# Changing a minibinder against GldC

A leucine in a beta strand of GldC, a gliding motility protein from Bacteroidota, lies where a strand and a helix of a 67-residue minibinder meet the target.

Target sequence: MSNETNNEIVKSSQIRFNVMLDKENLPVQIQWDADDADVDGLQESKAVILSLWDGLQQNALRIDLWTKDMNVEEMNLFMFQTLSTLGDTYERATNNPELAKEIREFAHHFGYKAEVFGPDHVH

Starting binder: EELSEEEVENFALRAEVPVDDEEEAVEFARRFFRGRPFTAKFIERRGERYLLAKLDGSNLYLLVPIR

Modelled complex:
Amino acid sequence: MSNETNNEIVKSSQIRFNVMLDKENLPVQIQWDADDADVDGLQESKAVILSLWDGLQQNALRIDLWTKDMNVEEMNLFMFQTLSTLGDTYERATNNPELAKEIREFAHHFGYKAEVFGPDHVH
Amino acid sequence: EELSEEEVENFALRAEVPVDDEEEAVEFARRFFRGRPFTAKFIERRGERYLLAKLDGSNLYLLVPIR
């Protein structure tokens, strides 16, 4: 008796990034689009965090980019939201709500310490 | 014009976990590229050693940190 799943490929989809560099090879503009996105034309972004799991070598392959006009306040907010979303992704992928909660709690502690909740939050 | 090493380092795929030496870095790249031919050189940035590898015939770059 086989416990195999159906691995038939029925669709492919692309995600594309354009990264424009200045003379010092620093990103000054990042654009993206995707086949399945409900958007018309290239979209702008100030930052990309990409992690690809190489299961054969058990190593994460990373691209981390941000444009020169990304400031520390935006980076703190971006990092807070990214950490929070990782907690949600982990729970969805593993059905481990307790460890996912720890990730989200750390994200909140980071956000608090980096003051990403804004002046109104602490007032 | 070909991109310089500095240009490609900014958007190369970077392995998170360092390998133990130069030979392991080359083997990591060989496995990642599935035995396809690639060009590689060792570089050092900010005191850290890396293998920078490029899949022949493409713009795909891999950066492998070395302990």

That leucine is the target's L61. Each step changes the parent, meaning the best design so far, and every change is in the binder. All structures and binding effects are computed and still await testing at the bench.

## Step 1: E16T

Binder loop residue E16 rests against the target's A60 and uses its backbone to hydrogen-bond with target N59 and A60. Is there any predicted benefit from E16T?

Result: Yes, a large one, and this variant becomes the parent. Threonine keeps those contacts and adds a side-chain hydrogen bond to the backbone of A60. Its short reach probably holds the hydroxyl in place with little loss of flexibility.

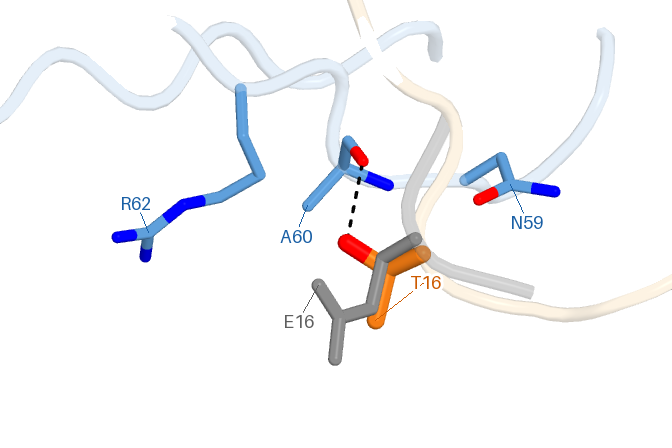
E16T beside target N59, A60 and R62, with the old side chain gray, the new one orange and target residues blue. In every panel, a dashed line is a polar contact in that particular model; the discussion ignores those that don't recur across predictions.

## Step 2: E6F and T16G

E6, in the binder's first helix, only grazes target N25, while T16 bonds to target N59 and A60. Is the variant with E6F and T16G predicted to bind more tightly or more loosely than the parent?

Result: Far more loosely, and no reliable bound structure emerges. Glycine removes the hydroxyl and may loosen the loop, though E6F could share the blame.

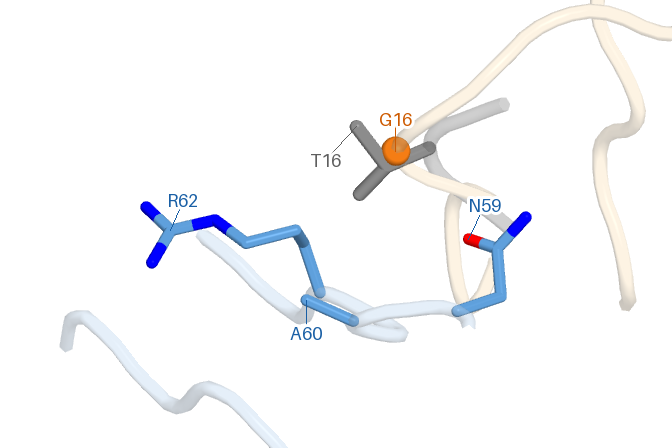
T16G beside target N59, A60 and R62.

## Step 3: L3Q and A12S

Binder loop residue L3 has no lasting target contact, and A12, in the first strand, brushes target R62 and I63. True or false: with L3Q and A12S, predicted binding falls below the parent's.

Result: False; it is about the same, so the parent stays. Q3 finds no steady partner and S12 remains peripheral. Binder E7 gains contact with target N25, to no evident advantage.

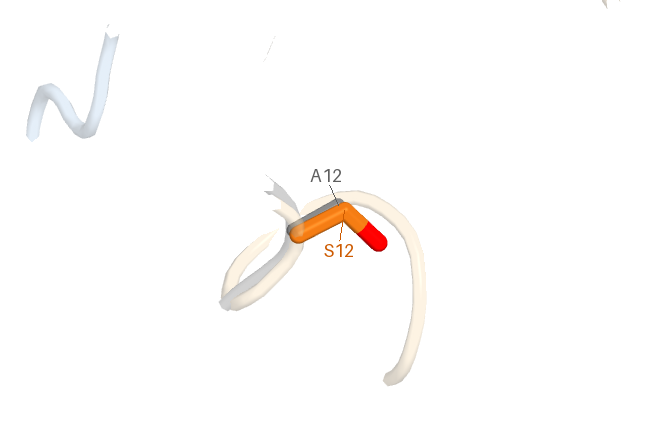
A12S, with no target residue near enough to draw.

## Step 4: S4L

S4, in the binder's opening loop, makes no consistent target contact. Does S4L strengthen or weaken the modelled complex?

Result: It does neither, and is not kept. The backbone of L4 hydrogen-bonds to target W66, binder L3 meets target W66 and M70, and binder E1 meets target V72. Contacts from a potentially mobile chain end may be too fleeting to matter.

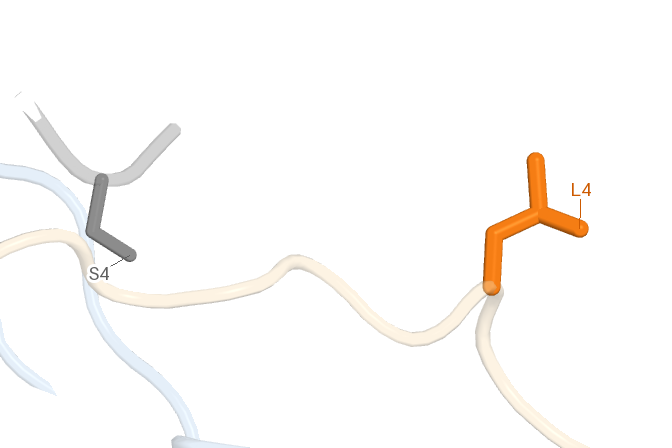
S4L, with the old binder overlaid on the new pose and no target residue near enough to draw.

## Step 5: S4L and P37D

Neither S4 nor P37, both in binder loops, steadily touches the target. Classify predicted binding with S4L and P37D as increased, decreased or unchanged.

Result: Essentially unchanged, so the parent stays. Neither new residue engages the target. The bond from L4 to target W66 does not recur, which suggests it is unreliable.

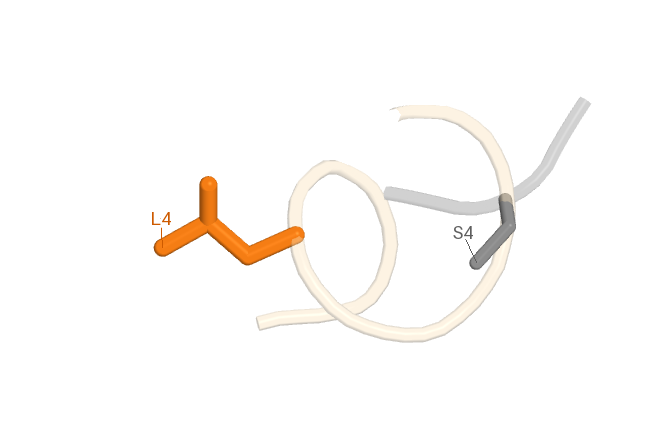
S4L, with the old binder overlaid on the new pose and no target residue within drawing range.

## Step 6: R14I and F28M

Binder R14 pairs backbone to backbone with target R62. F28, in the binder's second helix, lies against target Q57, N59 and L61. What happens to predicted binding with R14I and F28M?

Result: It drops sharply, and the complex cannot be modelled with confidence. Flexible methionine may be a poor substitute for a broad aromatic ring, but the effects of the two changes cannot be separated.

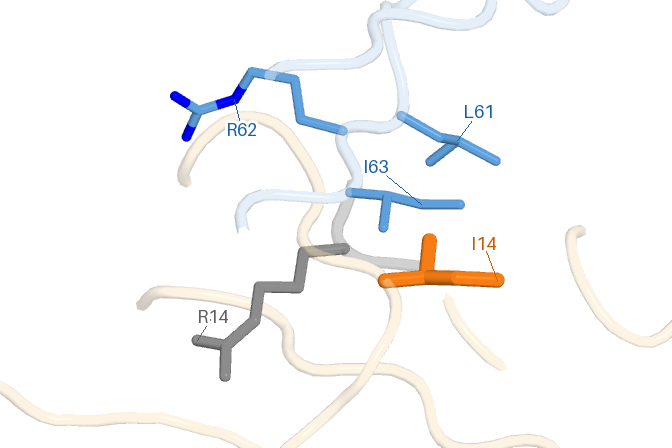
R14I beside target L61, R62 and I63.

## Step 7: F11G and L51A

Binder loop residue F11 nestles against target V19 and L21. L51, in the binder's third strand, has no regular target contact. Is any benefit predicted from F11G with L51A?

Result: None; the pair is a liability. G11 only skims target L65, and A51 stays clear of the interface. Uncovering the hydrophobic patch is a likely cost, although L51A might also disturb the binder's fold.

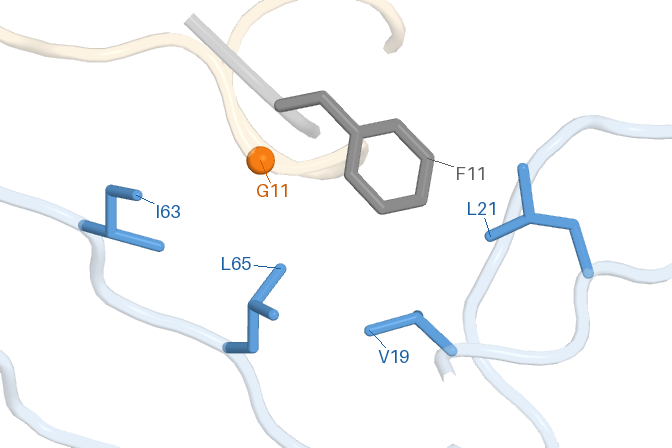
F11G beside target V19, L21, I63 and L65.

## Step 8: E7Q, R14E and V17N

In the parent, helix residue E7 has no steady partner, R14 pairs with target R62, and loop residue V17 leans on target N59 and bonds to it through its own backbone. Do E7Q, R14E and V17N give a tighter or a looser predicted binder?

Result: Looser. Q7 remains unengaged. E14 keeps the backbone pairing and adds a salt bridge to R62, while N17 keeps its hydrogen bond but loses the packing. The salt bridge apparently cannot offset what the combination gives up.

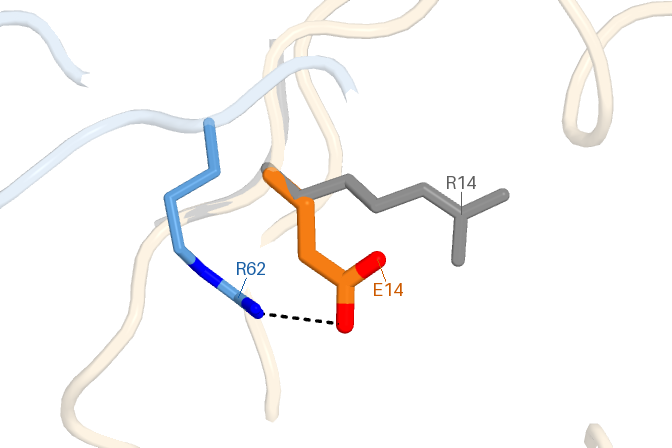
R14E beside target R62.

## Step 9: L13R

L13, in the binder's first strand, sits against target L61 and I63. True or false: with L13R, the binder is predicted to hold the target less well than the parent does.

Result: True. Arginine still touches I63 but loses L61. Its charged tip probably suits this greasy surface less well than leucine's branched hydrocarbon.

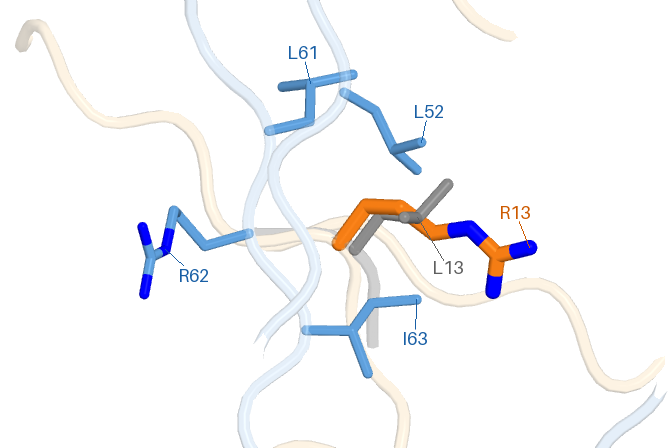
L13R beside target L52, L61, R62 and I63.

## Step 10: R14M

Binder R14 engages target R62 through its backbone. Does R14M strengthen or weaken the predicted complex?

Result: It weakens it. The backbone pairing survives, so the contacts do not explain the loss. Every replacement tried here, alone or in company, fares worse, hinting that arginine contributes something beyond that pairing.

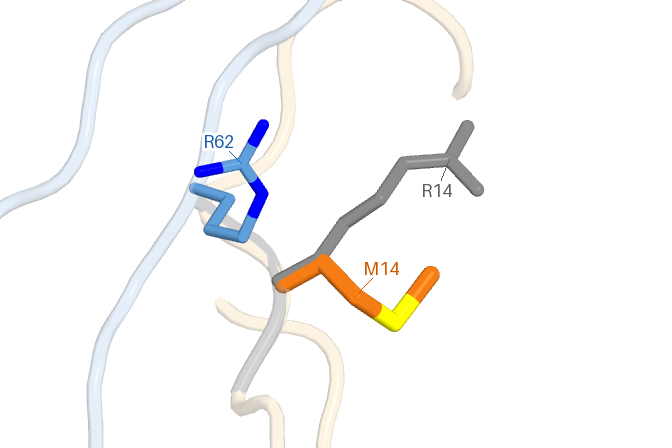
R14M beside target R62.

## Step 11: L3Q and F32L

Binder L3 has no stable target contact, while F32, in the second helix, presses on target L61. Classify predicted binding with L3Q and F32L as increased, decreased or unchanged.

Result: Increased, and both changes enter the new parent. Q3 still lacks a steady partner, L32 keeps the L61 contact, and binder N10 now meets target L26. Leucine may fit against L61 more comfortably than a ring does, but neither change is tested alone.

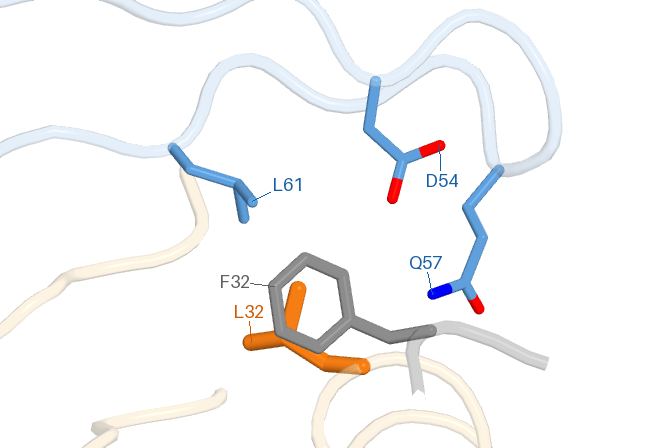
F32L beside target D54, Q57 and L61.

## Step 12: P37D

Binder loop residue P37 has no persistent contact with the target. What happens to predicted binding with P37D alone?

Result: It likely stays put, and the parent is retained. Aspartate also finds no partner, so this position seems to matter little to the interface.

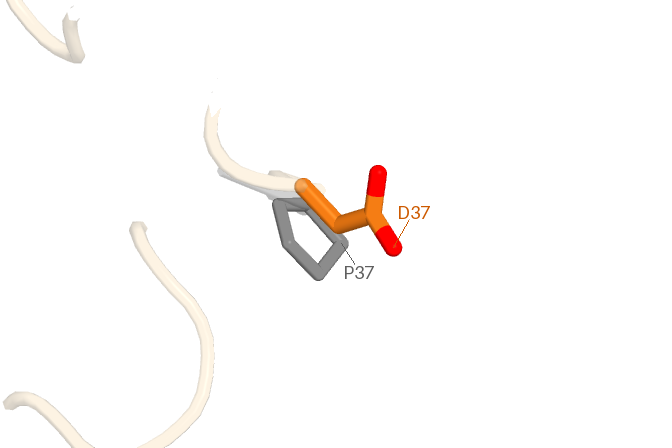
P37D, with no target residue near enough to draw.

## Step 13: E7D and P37D

In this parent, E7 of the first helix touches target E24, and P37 stays off the interface. Is there any predicted benefit from E7D with P37D?

Result: No benefit and no harm, so neither is kept. D7 still touches E24, with their negative charges close together, and D37 remains unengaged. Surrounding water may soften the repulsion.

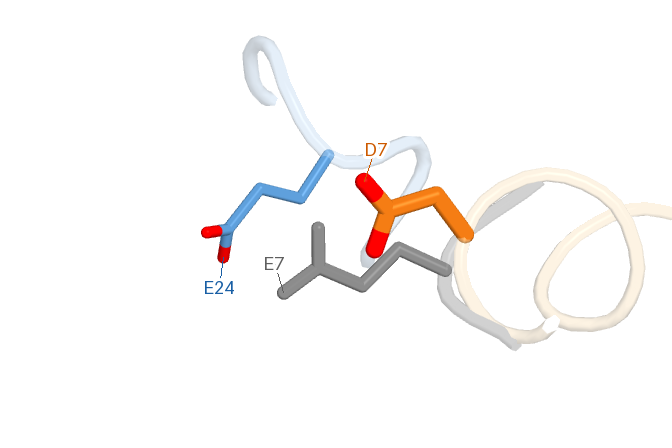
E7D beside target E24.

## Step 14: A12S

Binder strand residue A12 lightly touches target R62 and I63. Is the A12S variant predicted to bind more tightly or more loosely than the parent?

Result: More loosely. Serine makes the same faint contacts, but binder N10 loses target L26 and binder F11 loses target L21. The hydroxyl may shift the neighboring segment. Since A12S shows no net cost alongside L3Q in step 3, its effect may depend on context.

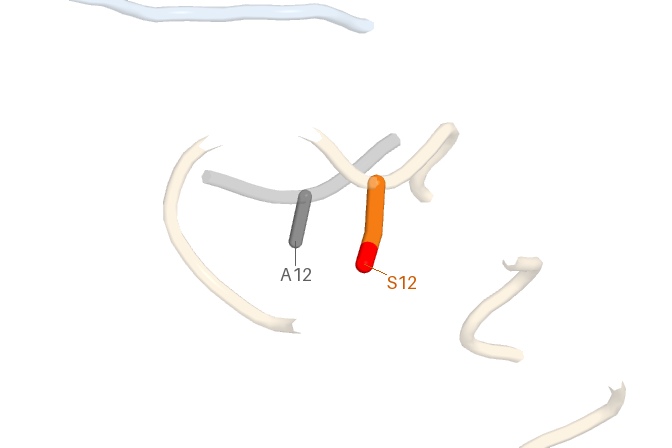
A12S, with no target residue within drawing range.

## Step 15: R31N

R31, in the binder's second helix, lies against target Q57 and hydrogen-bonds to it. True or false: with R31N, predicted binding is poorer than the parent's.

Result: False; it is about equal, and the parent stays. Asparagine preserves both the bond and the packing, suggesting that neither length nor positive charge is essential here.

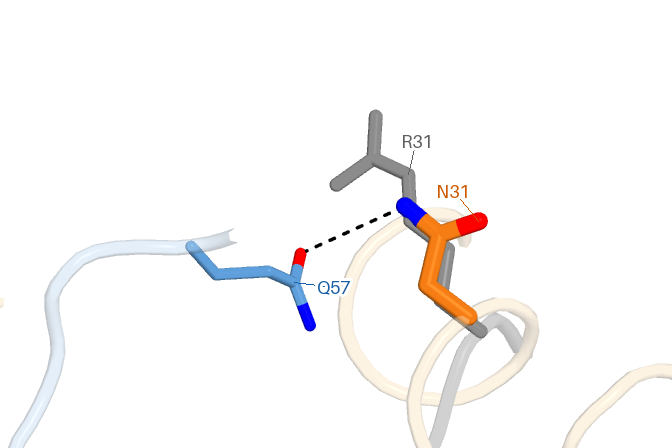
R31N beside target Q57.

## Step 16: R31T

The parent's R31 both touches and hydrogen-bonds to target Q57. Does R31T strengthen or weaken the computed complex?

Result: Neither, so arginine remains. Threonine touches Q57 without the hydrogen bond, which implies that this bond contributes little.

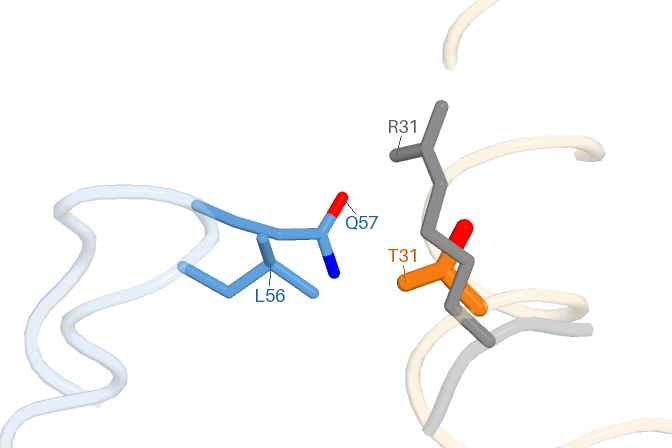
R31T beside target L56 and Q57.

## Step 17: E7D, L63K and V64I

Binder E7 touches target E24. The binder's L63 and V64, in its fourth strand, have no steady target contacts. Classify predicted binding with E7D, L63K and V64I as increased, decreased or unchanged.

Result: Increased, and all three pass into the new parent. D7 sits near the like charge of E24, while K63 and I64 stay off the interface. Binder Q3 gains hydrogen bonds to target N25 and the backbone of target K23, and binder F11 reaches N25. Binder R31 no longer rests on target Q57. As E7D brings no gain in step 13, the strand changes may help indirectly, but no single change is isolated.

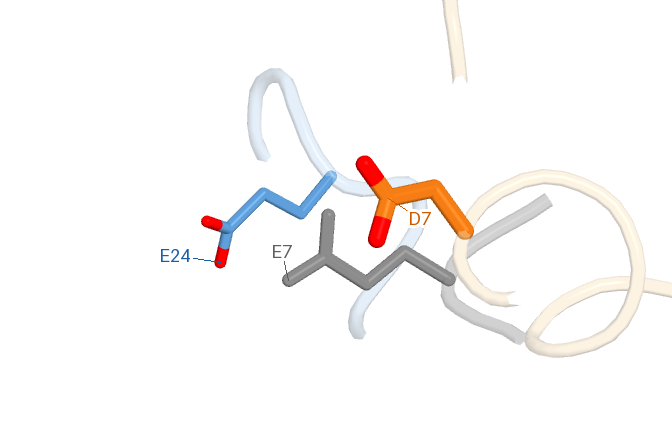
E7D next to target E24.

## Step 18: L32Y

L32, in the binder's second helix, rests on target L61. What happens to predicted binding with L32Y?

Result: It likely goes down, so leucine stays. Tyrosine still touches L61, but binder F28 loses contact with target D54, and binder R31 loses its salt bridge to D54. The larger side chain may crowd its neighbors, consistent with leucine's showing against phenylalanine in step 11.

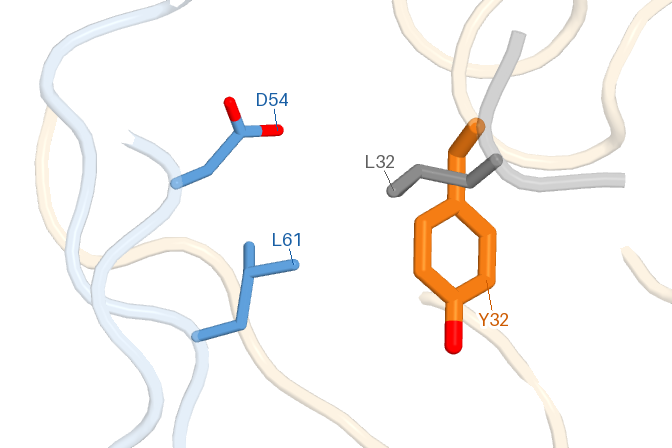
L32Y beside target D54 and L61.

## What GldC asks of a binder

The best design comes from step 17 and carries L3Q, E7D, E16T, F32L, L63K and V64I. Its interface is modelled with confidence, and its predicted binding is far better than that of the start.

Final binder: EEQSEEDVENFALRATVPVDDEEEAVEFARRLFRGRPFTAKFIERRGERYLLAKLDGSNLYLKIPIR

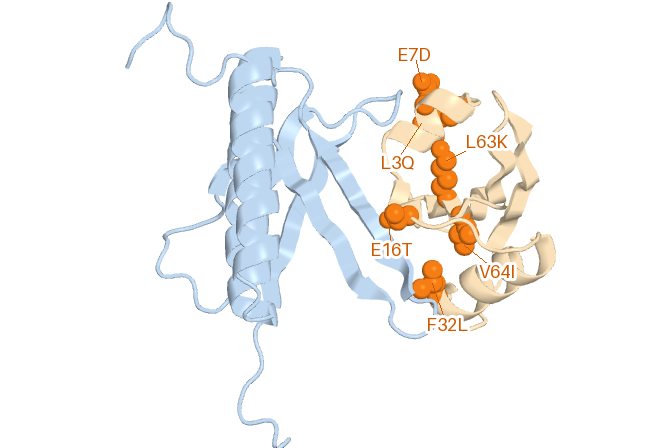
The final complex, with the target pale blue, the binder pale orange and side chains that differ from the start as orange spheres.

The predictions favor a binder whose backbone pairs with target A60 and R62, with threonine at binder position 16 adding a hydrogen bond to the backbone of A60. They also favor keeping arginine at position 14, for reasons that remain unclear, and alanine at position 12.

Around that pairing, the models prefer hydrophobic cover. Binder L13, F28 and L32 gather on target L61, F11 covers target V19, L21 and L65, and V17 lies against target N59. The evidence is most direct for leucine at positions 13 and 32, since F11, V17 and F28 are only changed in combinations. At the rim, binder Q3 and N10 supply polar contacts to the target loop from K23 to L26, while positions 4, 31 and 37 tolerate the replacements tried.

The predictions argue against arginine at binder position 13 and tyrosine at 32 and, less directly, against glycine at 11 or 16. Nor do they reward every new contact: an added salt bridge or a touch from the chain end can come with no predicted gain at all.